A tyrosine on a surface loop of the target, a bacterial hydrolase, sits among the aromatic and charged side chains that make up this site. Our 64-residue minibinder meets that surface with its second and third helices. The structures and the effects on binding are all model predictions, and none comes from an experiment.

Target sequence: MRHVPDTLAQDRALLLVVDVQEKFRPHIAGWDAMVAHVDALIKGCVALDVPIIVTEQYPKGLGHTIEELAEGLAGVEPVEKRAFSSLGAPEVVAQLDQFGRDQIIVCGIEAHVCVQQSVADILRGGREAHVALDAVASRTASSREVGVRRMRAAGMVPSGVELALFELMISADHPQFKTISGLVRDLPQFFS

Starting binder: GFLSDETIRALAREARNATEALIMMLDEFFERTKGDPNVTEEDIDAESDELVRLAFKDLPKLRQ

This is the structural model for those sequences.
Amino acid sequence: MRHVPDTLAQDRALLLVVDVQEKFRPHIAGWDAMVAHVDALIKGCVALDVPIIVTEQYPKGLGHTIEELAEGLAGVEPVEKRAFSSLGAPEVVAQLDQFGRDQIIVCGIEAHVCVQQSVADILRGGREAHVALDAVASRTASSREVGVRRMRAAGMVPSGVELALFELMISADHPQFKTISGLVRDLPQFFS
Amino acid sequence: GFLSDETIRALAREARNATEALIMMLDEFFERTKGDPNVTEEDIDAESDELVRLAFKDLPKLRQ
């Protein structure tokens, strides 16, 4: 049965930032554009009081979340994981249960590995997964495309940074409209 | 590097994909250097860069 997916709502949404870590930097296609979009998404979620969970894969070997994201993530402690799915980390599951949010906005790397597996687990748990497609990346464009296609087949809701933030606001009358507009105005074109 | 070519190739052949190979190589590196006072933070940083490169760029060659 086909129906219109639910619009993102400030009181239902949570942002999951997956493994945007220093050691991946030289290996990810479209890194600069992806980071700019992730940064804007984080700052937009902060402005809109949407809670954020950040994961780090094996940080003693792969480094920590990149410094470019530090401002928006002030006060957010990353959750270390060895599982590829973020939901394979007990602390992530505990935080999801505590926040009680059923619309998970997902961004980060790699689209075909940790992101894809996280999305699958979000969906299996009965939550919506809204993937900001301009804020996910992989080692190659083809691997990203495979990951995106796999996630769509599983029922993920295609989204984007501007798309998600404007859904959360609903209207240009939103108190944070100027803030959000400023964040998205100068975003680079991804994959162009 | 801290891992022999033979060890790296063995882990590359055992792993099912590049990400698994990377995790296995990092695990082996940290296990073999556990508690070694001669291994500096700079050594860890450099070895991690090298292992990521090997797993992500050279996996097919390592499996030959």
């Amino acid at each position: 049965m086909r129906h219109v997916p639910d619009t993102l709502a400030q009181d239902r949404a949570l942002l999951l930032v997956v493994d945007v870590q220093e050691k991946f930097r030289p290996h990810i296609a479209g890194w600069d554009a992806m980071v700019a979009h992730v940064d804007a998404l984080i700052k937009g979620c902060v402005a809109l009081d949407v809670p954020i969970i950040v994961t780090e894969q094996y940080p003693k070997g792969l480094g920590h979340t990149i410094e470019e994201l530090a401002e928006g993530l002030a006060g957010v402690e990353p959750v270390e994981k060895r599982a590829f799915s973020s939901l394979g980390a007990p602390e992530v599951v505990a935080q999801l249960d505590q926040f009680g949010r059923d619309q998970i906005i997902v961004c980060g790397i790699e689209a075909h590995v940790c992101v894809q597996q996280s999305v699958a687990d979000i969906l299996r748990g009965g939550r919506e997964a809204h993937v900001a497609l301009d804020a996910v990346a992989s080692r190659t464009a083809s691997s990203r495309e495979v990951g995106v296609r796999r996630m769509r087949a599983a029922g993920m809701v295609p989204s984007g940074v501007e798309l998600a933030l404007f859904e959360l606001m609903i209207s240009a009358d939103h108190p944070q409209f100027k803030t959000i507009s400023g964040l998205v105005r100068d975003l680079p074109q991804f994959f162009s | 590097g801290f891992l022999s070519d033979e060890t790296i190739r063995a882990l590359a052949r055992e792993a099912r994909n590049a990400t698994e190979a990377l995790i296995m190589m990092l695990d082996e590196f940290f296990e073999r250097t556990k508690g070694d006072p001669n291994v500096t933070e700079e050594d860890i940083d450099a070895e991690s860069d090298e292992l990521v490169r090997l797993a992500f760029k050279d996996l097919p060659k390592l499996r030959q």

That tyrosine is the target's Y58. Binder helix 2 runs across it and the neighbouring F84, V113 and K60 to L62, while helix 3 faces the target's K23, F24 and H27. Each round mutates the running best.

We begin with T19Y in helix 2, where the threonine rests on the target's F84 and V113. With T19Y in place, predicted binding rises, and the mutation is kept. The tyrosine also reaches the target's F24 and E110, hydrogen bonding to the glutamate. It probably suits a hydrophobic patch with a polar edge.

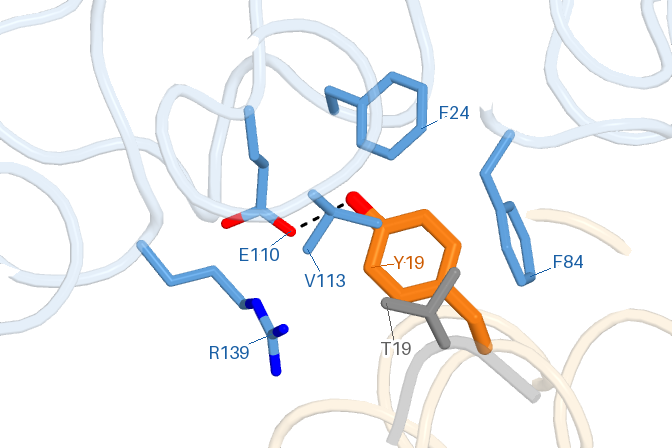
T19Y beside the target's F24, F84, E110 and V113, with the old side chain gray, the new one orange and target residues blue. Dashes in these pictures mark polar contacts in a single prediction; a bond that most other predictions lack is treated as absent in the text.

Y19F/F30I removes that hydroxyl and replaces a helix 2 phenylalanine lying on the target's Y58, K60 and G61. The model has the target engaged far worse than by the running best. Binder F19 loses the target's E110 while picking up Q57 and C114, I30 misses G61, and binder I23 leaves F84. Either mutation could be responsible.

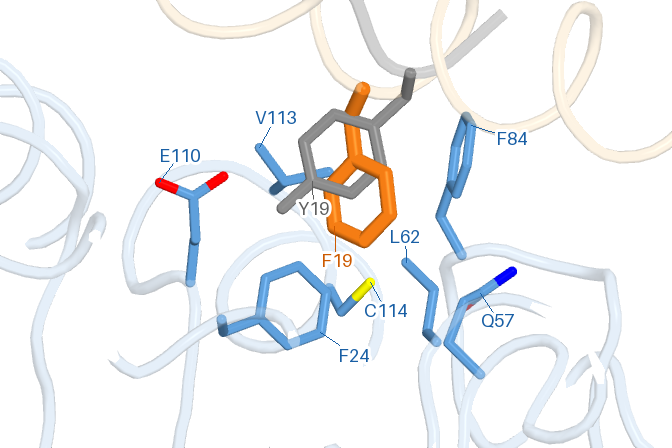
Y19F with the target's F24, Q57, F84, E110, V113 and C114.

I44L/F56Y moves to helix 3, where I44 grazes the target's K60 and F56 lies against F24, H27 and R139. For predicted binding, the pair is very harmful. L44 makes no lasting contact. Binder Y56 hydrogen bonds to the target's E110 while Y19 loses that bond, so the two tyrosines may be competing.

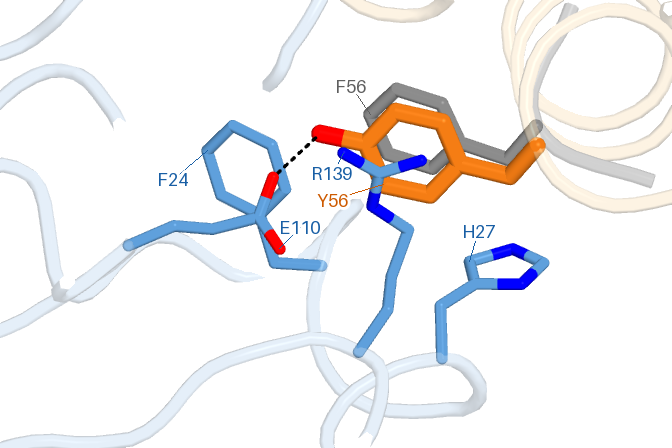
F56Y with the target's F24, H27, E110 and R139.

In T33V/R53K, the helix 2 threonine has no stable contact and the helix 3 arginine only brushes the target's H27. Computed affinity turns out about unchanged, so the running best stays. Both replacements remain just as peripheral, which probably explains it.

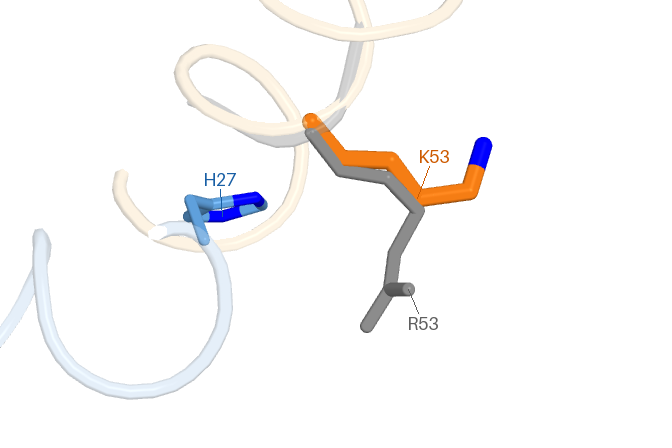
R53K near the target's H27.

D27W replaces a helix 2 aspartate that packs and hydrogen bonds with the target's Y58 and forms a salt bridge with R82. With D27W in place, predicted binding falls sharply. The tryptophan merely leans on R82, and binder F30 and I23 lose the target's Y58 and F84, respectively. The carboxylate seems to position this whole stretch of helix.

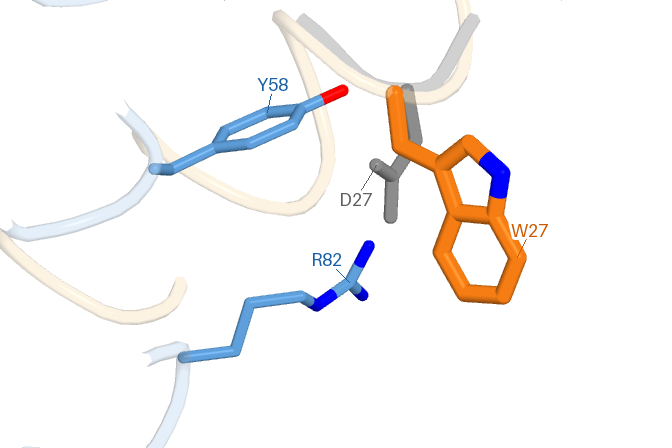
D27W with the target's Y58 and R82.

Y19I exchanges the ring touching the target's F24, F84, E110 and V113 for a branched aliphatic group. The target is predicted to be engaged worse than by the running best. Isoleucine reaches only F84 and V113, as threonine did, so hydrophobicity without length appears insufficient.

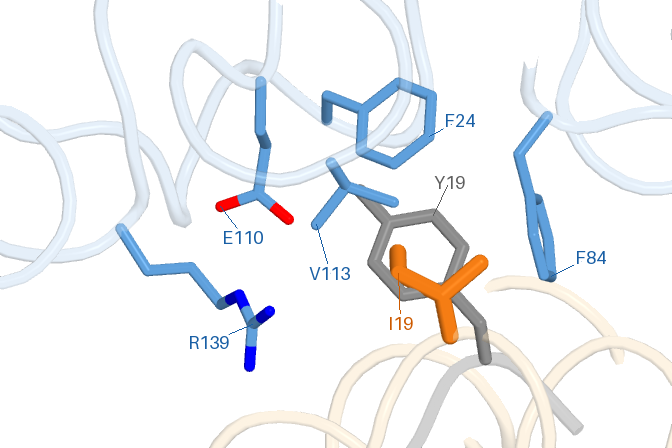
Y19I with the target's F24, F84, E110 and V113.

A18E/S48T alters a helix 2 alanine skimming the target's R139 and a helix 3 serine that sits on G61 and hydrogen bonds to its backbone. For modelled binding, the pair is beneficial, and both mutations carry forward. T48 stays on G61 but bonds to the target's K23 instead, while E18 hardly meets R139. The new bond or a loose charge attraction could be helping.

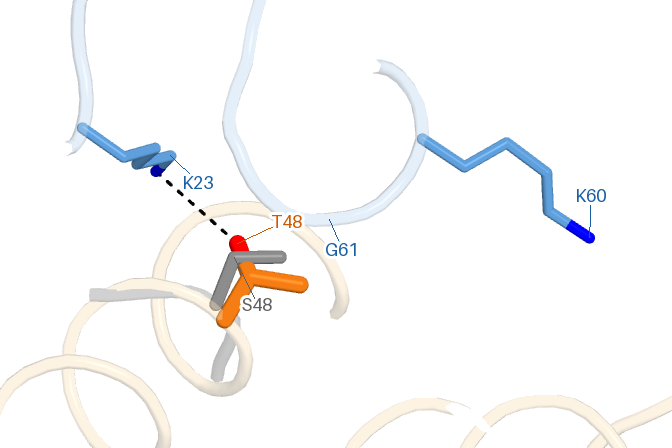
S48T with the target's K23, K60 and G61.

E18L/T48I makes the same positions hydrophobic, one near the target's R139 and the other against K23 and G61. Predicted affinity turns out far lower. L18 packs against R139 and I48 against K23, but the threonine's hydrogen bond and G61 contact vanish. Binder D45 and D49 also lose some hold on K23, suggesting that this lysine prefers polar company.

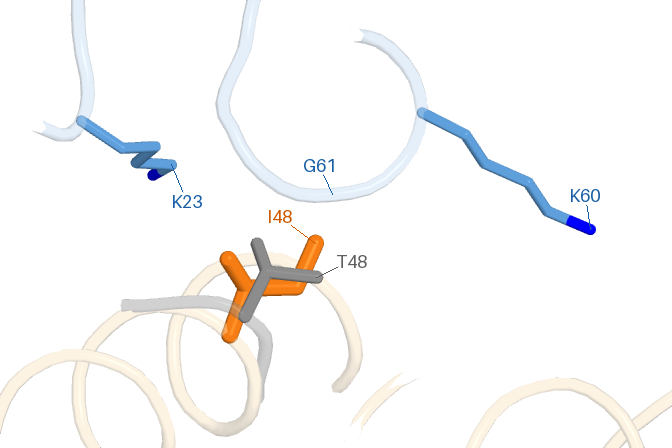
T48I with the target's K23, K60 and G61.

L22F/D49N changes a helix 2 leucine on the target's L62 and a helix 3 aspartate salt-bridged to K23. With both in place, computed binding falls. F22 still meets L62, and N49 keeps a neutral hydrogen bond to K23. The extra bulk or the missing charge might be the cost.

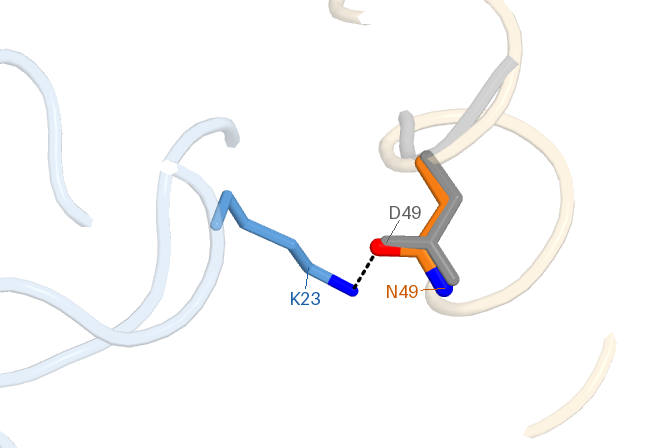
D49N beside the target's K23.

Y19I/F56W alters both binder rings that contact the target's F24, one beside E110 and the other beside H27 and R139. In the model, the target is engaged worse than by the running best. I19 again loses F24 and E110, while W56 keeps its predecessor's partners and binder E18 gains a salt bridge to R139. Y19I was unfavorable alone, so it could account for the drop.

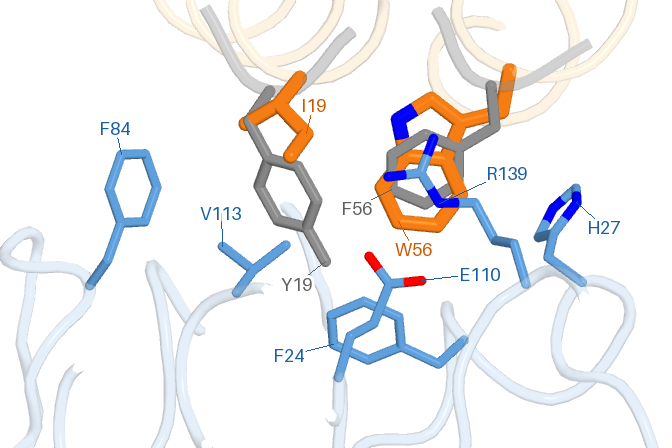
Y19I/F56W with the target's F24, H27, F84, E110, V113 and R139.

F30I/R53W replaces the ring over the target's Y58, K60 and G61, along with the arginine at the fringe of H27. For predicted binding, this is harmful. W53 now packs against H27, but I30 again falls short of G61. Poorer coverage of that loop is a plausible cause, though F30I is never tried alone.

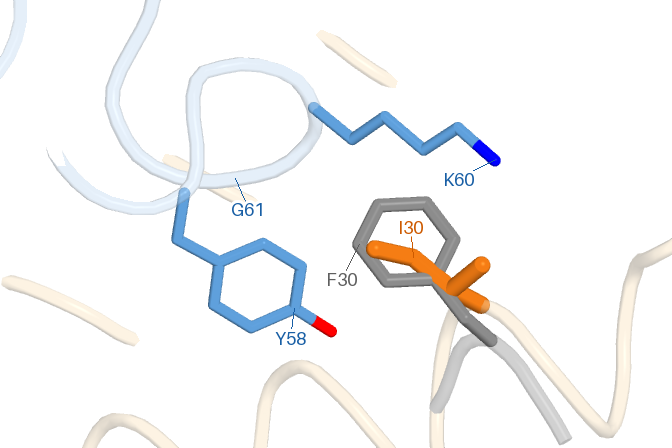
F30I with the target's Y58, K60 and G61.

D45N/K57R changes two helix 3 residues, an aspartate salt-bridged to the target's K23 and a lysine lying on H27. Modelled affinity turns out essentially unchanged, and neither is kept. N45 still hydrogen bonds to K23, and R57 bonds to H27 and the target's P26 backbone. Either both swaps matter little or their effects cancel.

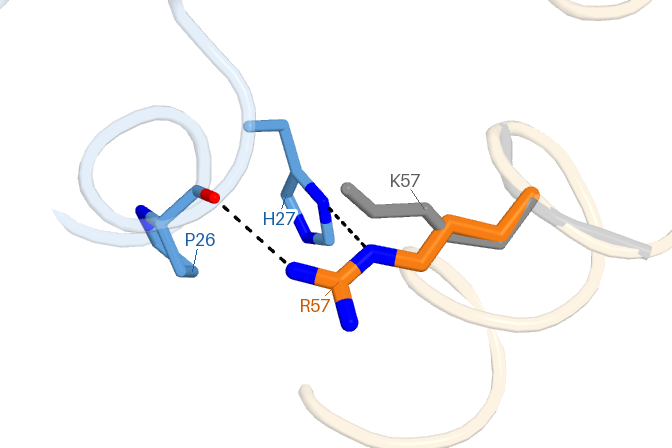
K57R with the target's P26 and H27.

Y19Q puts a flexible amide in place of the tyrosine that spans the target's F24, F84 and V113 and bonds to E110. With Y19Q in place, predicted binding falls. Glutamine keeps the hydrogen bond but no longer packs against F24 or E110, so the ring's broad surface apparently matters in itself.

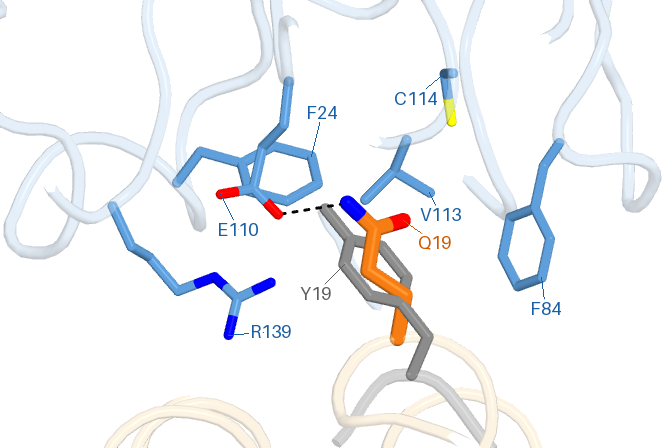
Y19Q with the target's F24, F84, E110 and V113.

D49S/K57H swaps an aspartate paired with the target's K23 and the lysine resting on H27. The target is predicted to be engaged about as well as by the running best, which stands. S49 and H57 each hydrogen bond to the same partner as before. The salt bridge from binder position 49 therefore looks dispensable, at least in this combination.

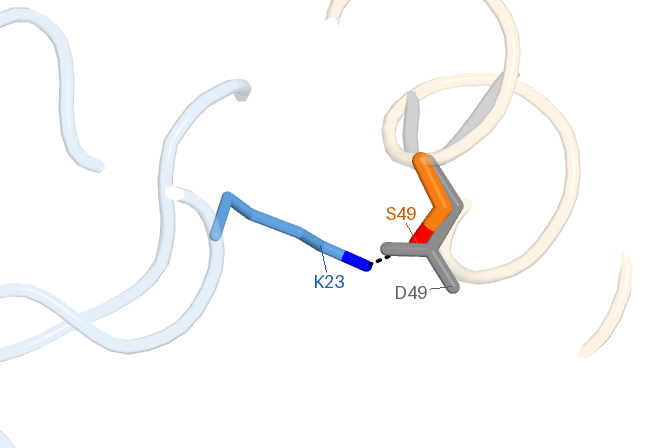
D49S beside the target's K23.

L22F/D49Q returns to the leucine on the target's L62 and that same aspartate at K23. For computed binding, the pair is severely harmful. No reliable pose emerges, so contacts cannot explain the loss. Since serine was tolerated at position 49, I suspect the recurring L22F, although the longer glutamine may contribute.

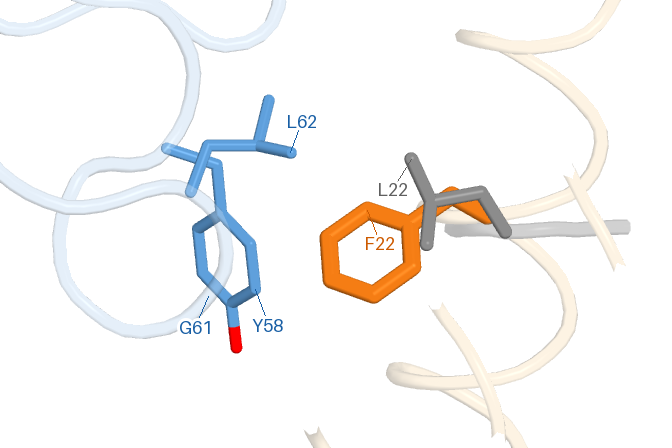
L22F with the target's Y58, G61 and L62.

D27W/D45E changes the aspartate held by the target's Y58 and R82 and lengthens the one paired with K23. Predicted affinity turns out much lower. The model cannot place the binder with confidence. D27W was very damaging alone, so we learn little about D45E.

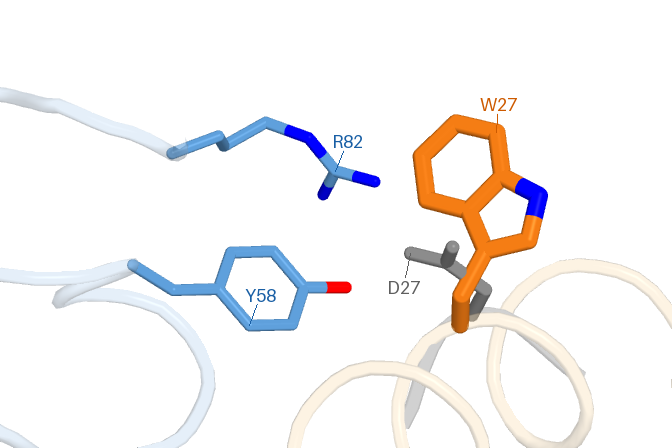
D27W with the target's Y58 and R82.

L26E/F30W alters two helix 2 residues that cover the target's Y58 and G61, with F30 also reaching K60. With these in place, modelled binding falls steeply. E26 keeps the leucine's partners, but W30 retains only K60, and binder D27 and T48 lose packing on Y58 and G61, respectively. A partly buried charge or an oversized ring could be unsettling the fit.

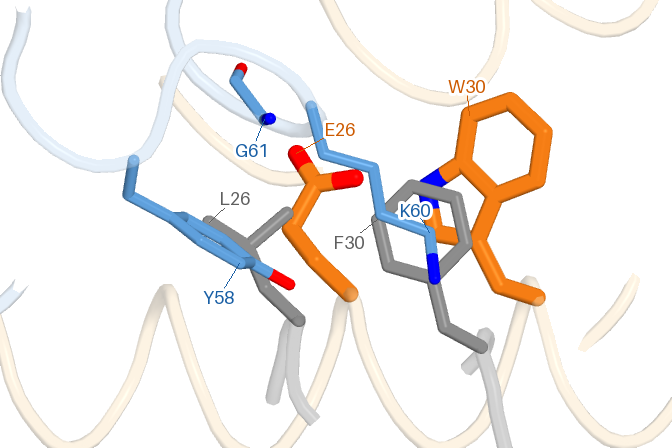
L26E/F30W with the target's Y58, K60 and G61.

I23F/E47Y changes a helix 2 isoleucine, now touching only the target's Y58, and a helix 3 glutamate with no persistent contact. The model has the target engaged better than by the running best, and both are kept. Binder F23 spans the target's Q57, Y58 and F84, while Y47 stays off the interface. The wider aromatic packing is the likelier cause, though it is not isolated.

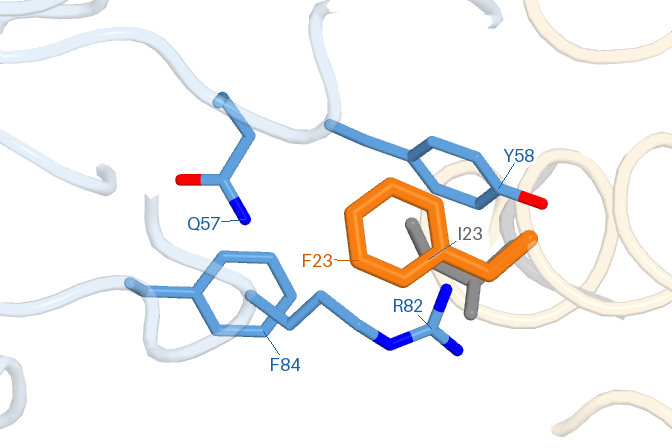
I23F with the target's Q57, Y58, R82 and F84.

The best design overall thus carries A18E/T19Y/I23F/E47Y/S48T. It has a confidently modelled interface and is predicted to bind far better than the starting binder.

Final binder: GFLSDETIRALAREARNEYEALFMMLDEFFERTKGDPNVTEEDIDAYTDELVRLAFKDLPKLRQ

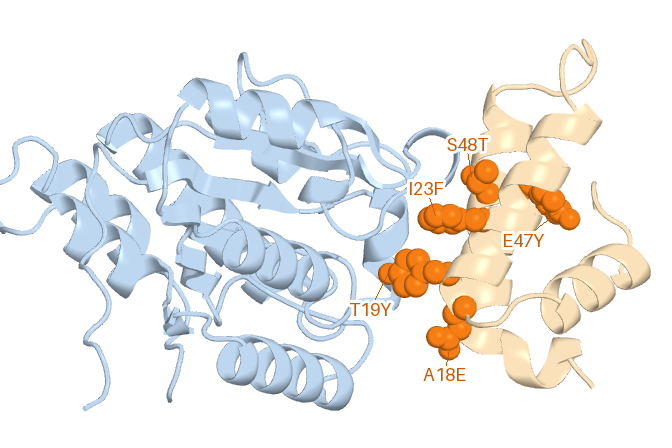
The final complex, with the target pale blue, the binder pale orange and side chains that differ from the start as orange spheres.

Against this target, the predictions favor a largely hydrophobic helix 2 face with well-placed polar groups. Binder position 19 wants tyrosine, which combines packing on the target's F24, F84 and V113 with a hydrogen bond to E110. Position 27 wants its aspartate for the target's Y58 and R82. On evidence from paired mutations, phenylalanines suit positions 23 and 30, and leucines suit 22 and 26, over the target's stretch from Q57 to L62.

On helix 3, the predictions favor polar side chains at 45, 48 and 49 around the target's K23, with threonine at 48 and some latitude in charge at the other two. Phenylalanine at 56 covers the target's F24, H27 and R139, while position 57 appears tolerant. Avoid isoleucine or glutamine at 19 and tryptophan at 27. More tentatively, avoid extra bulk at 22 or 30, a charge at 26, a hydrophobic residue at 48, and a hydroxyl at 56 that could compete for the target's E110.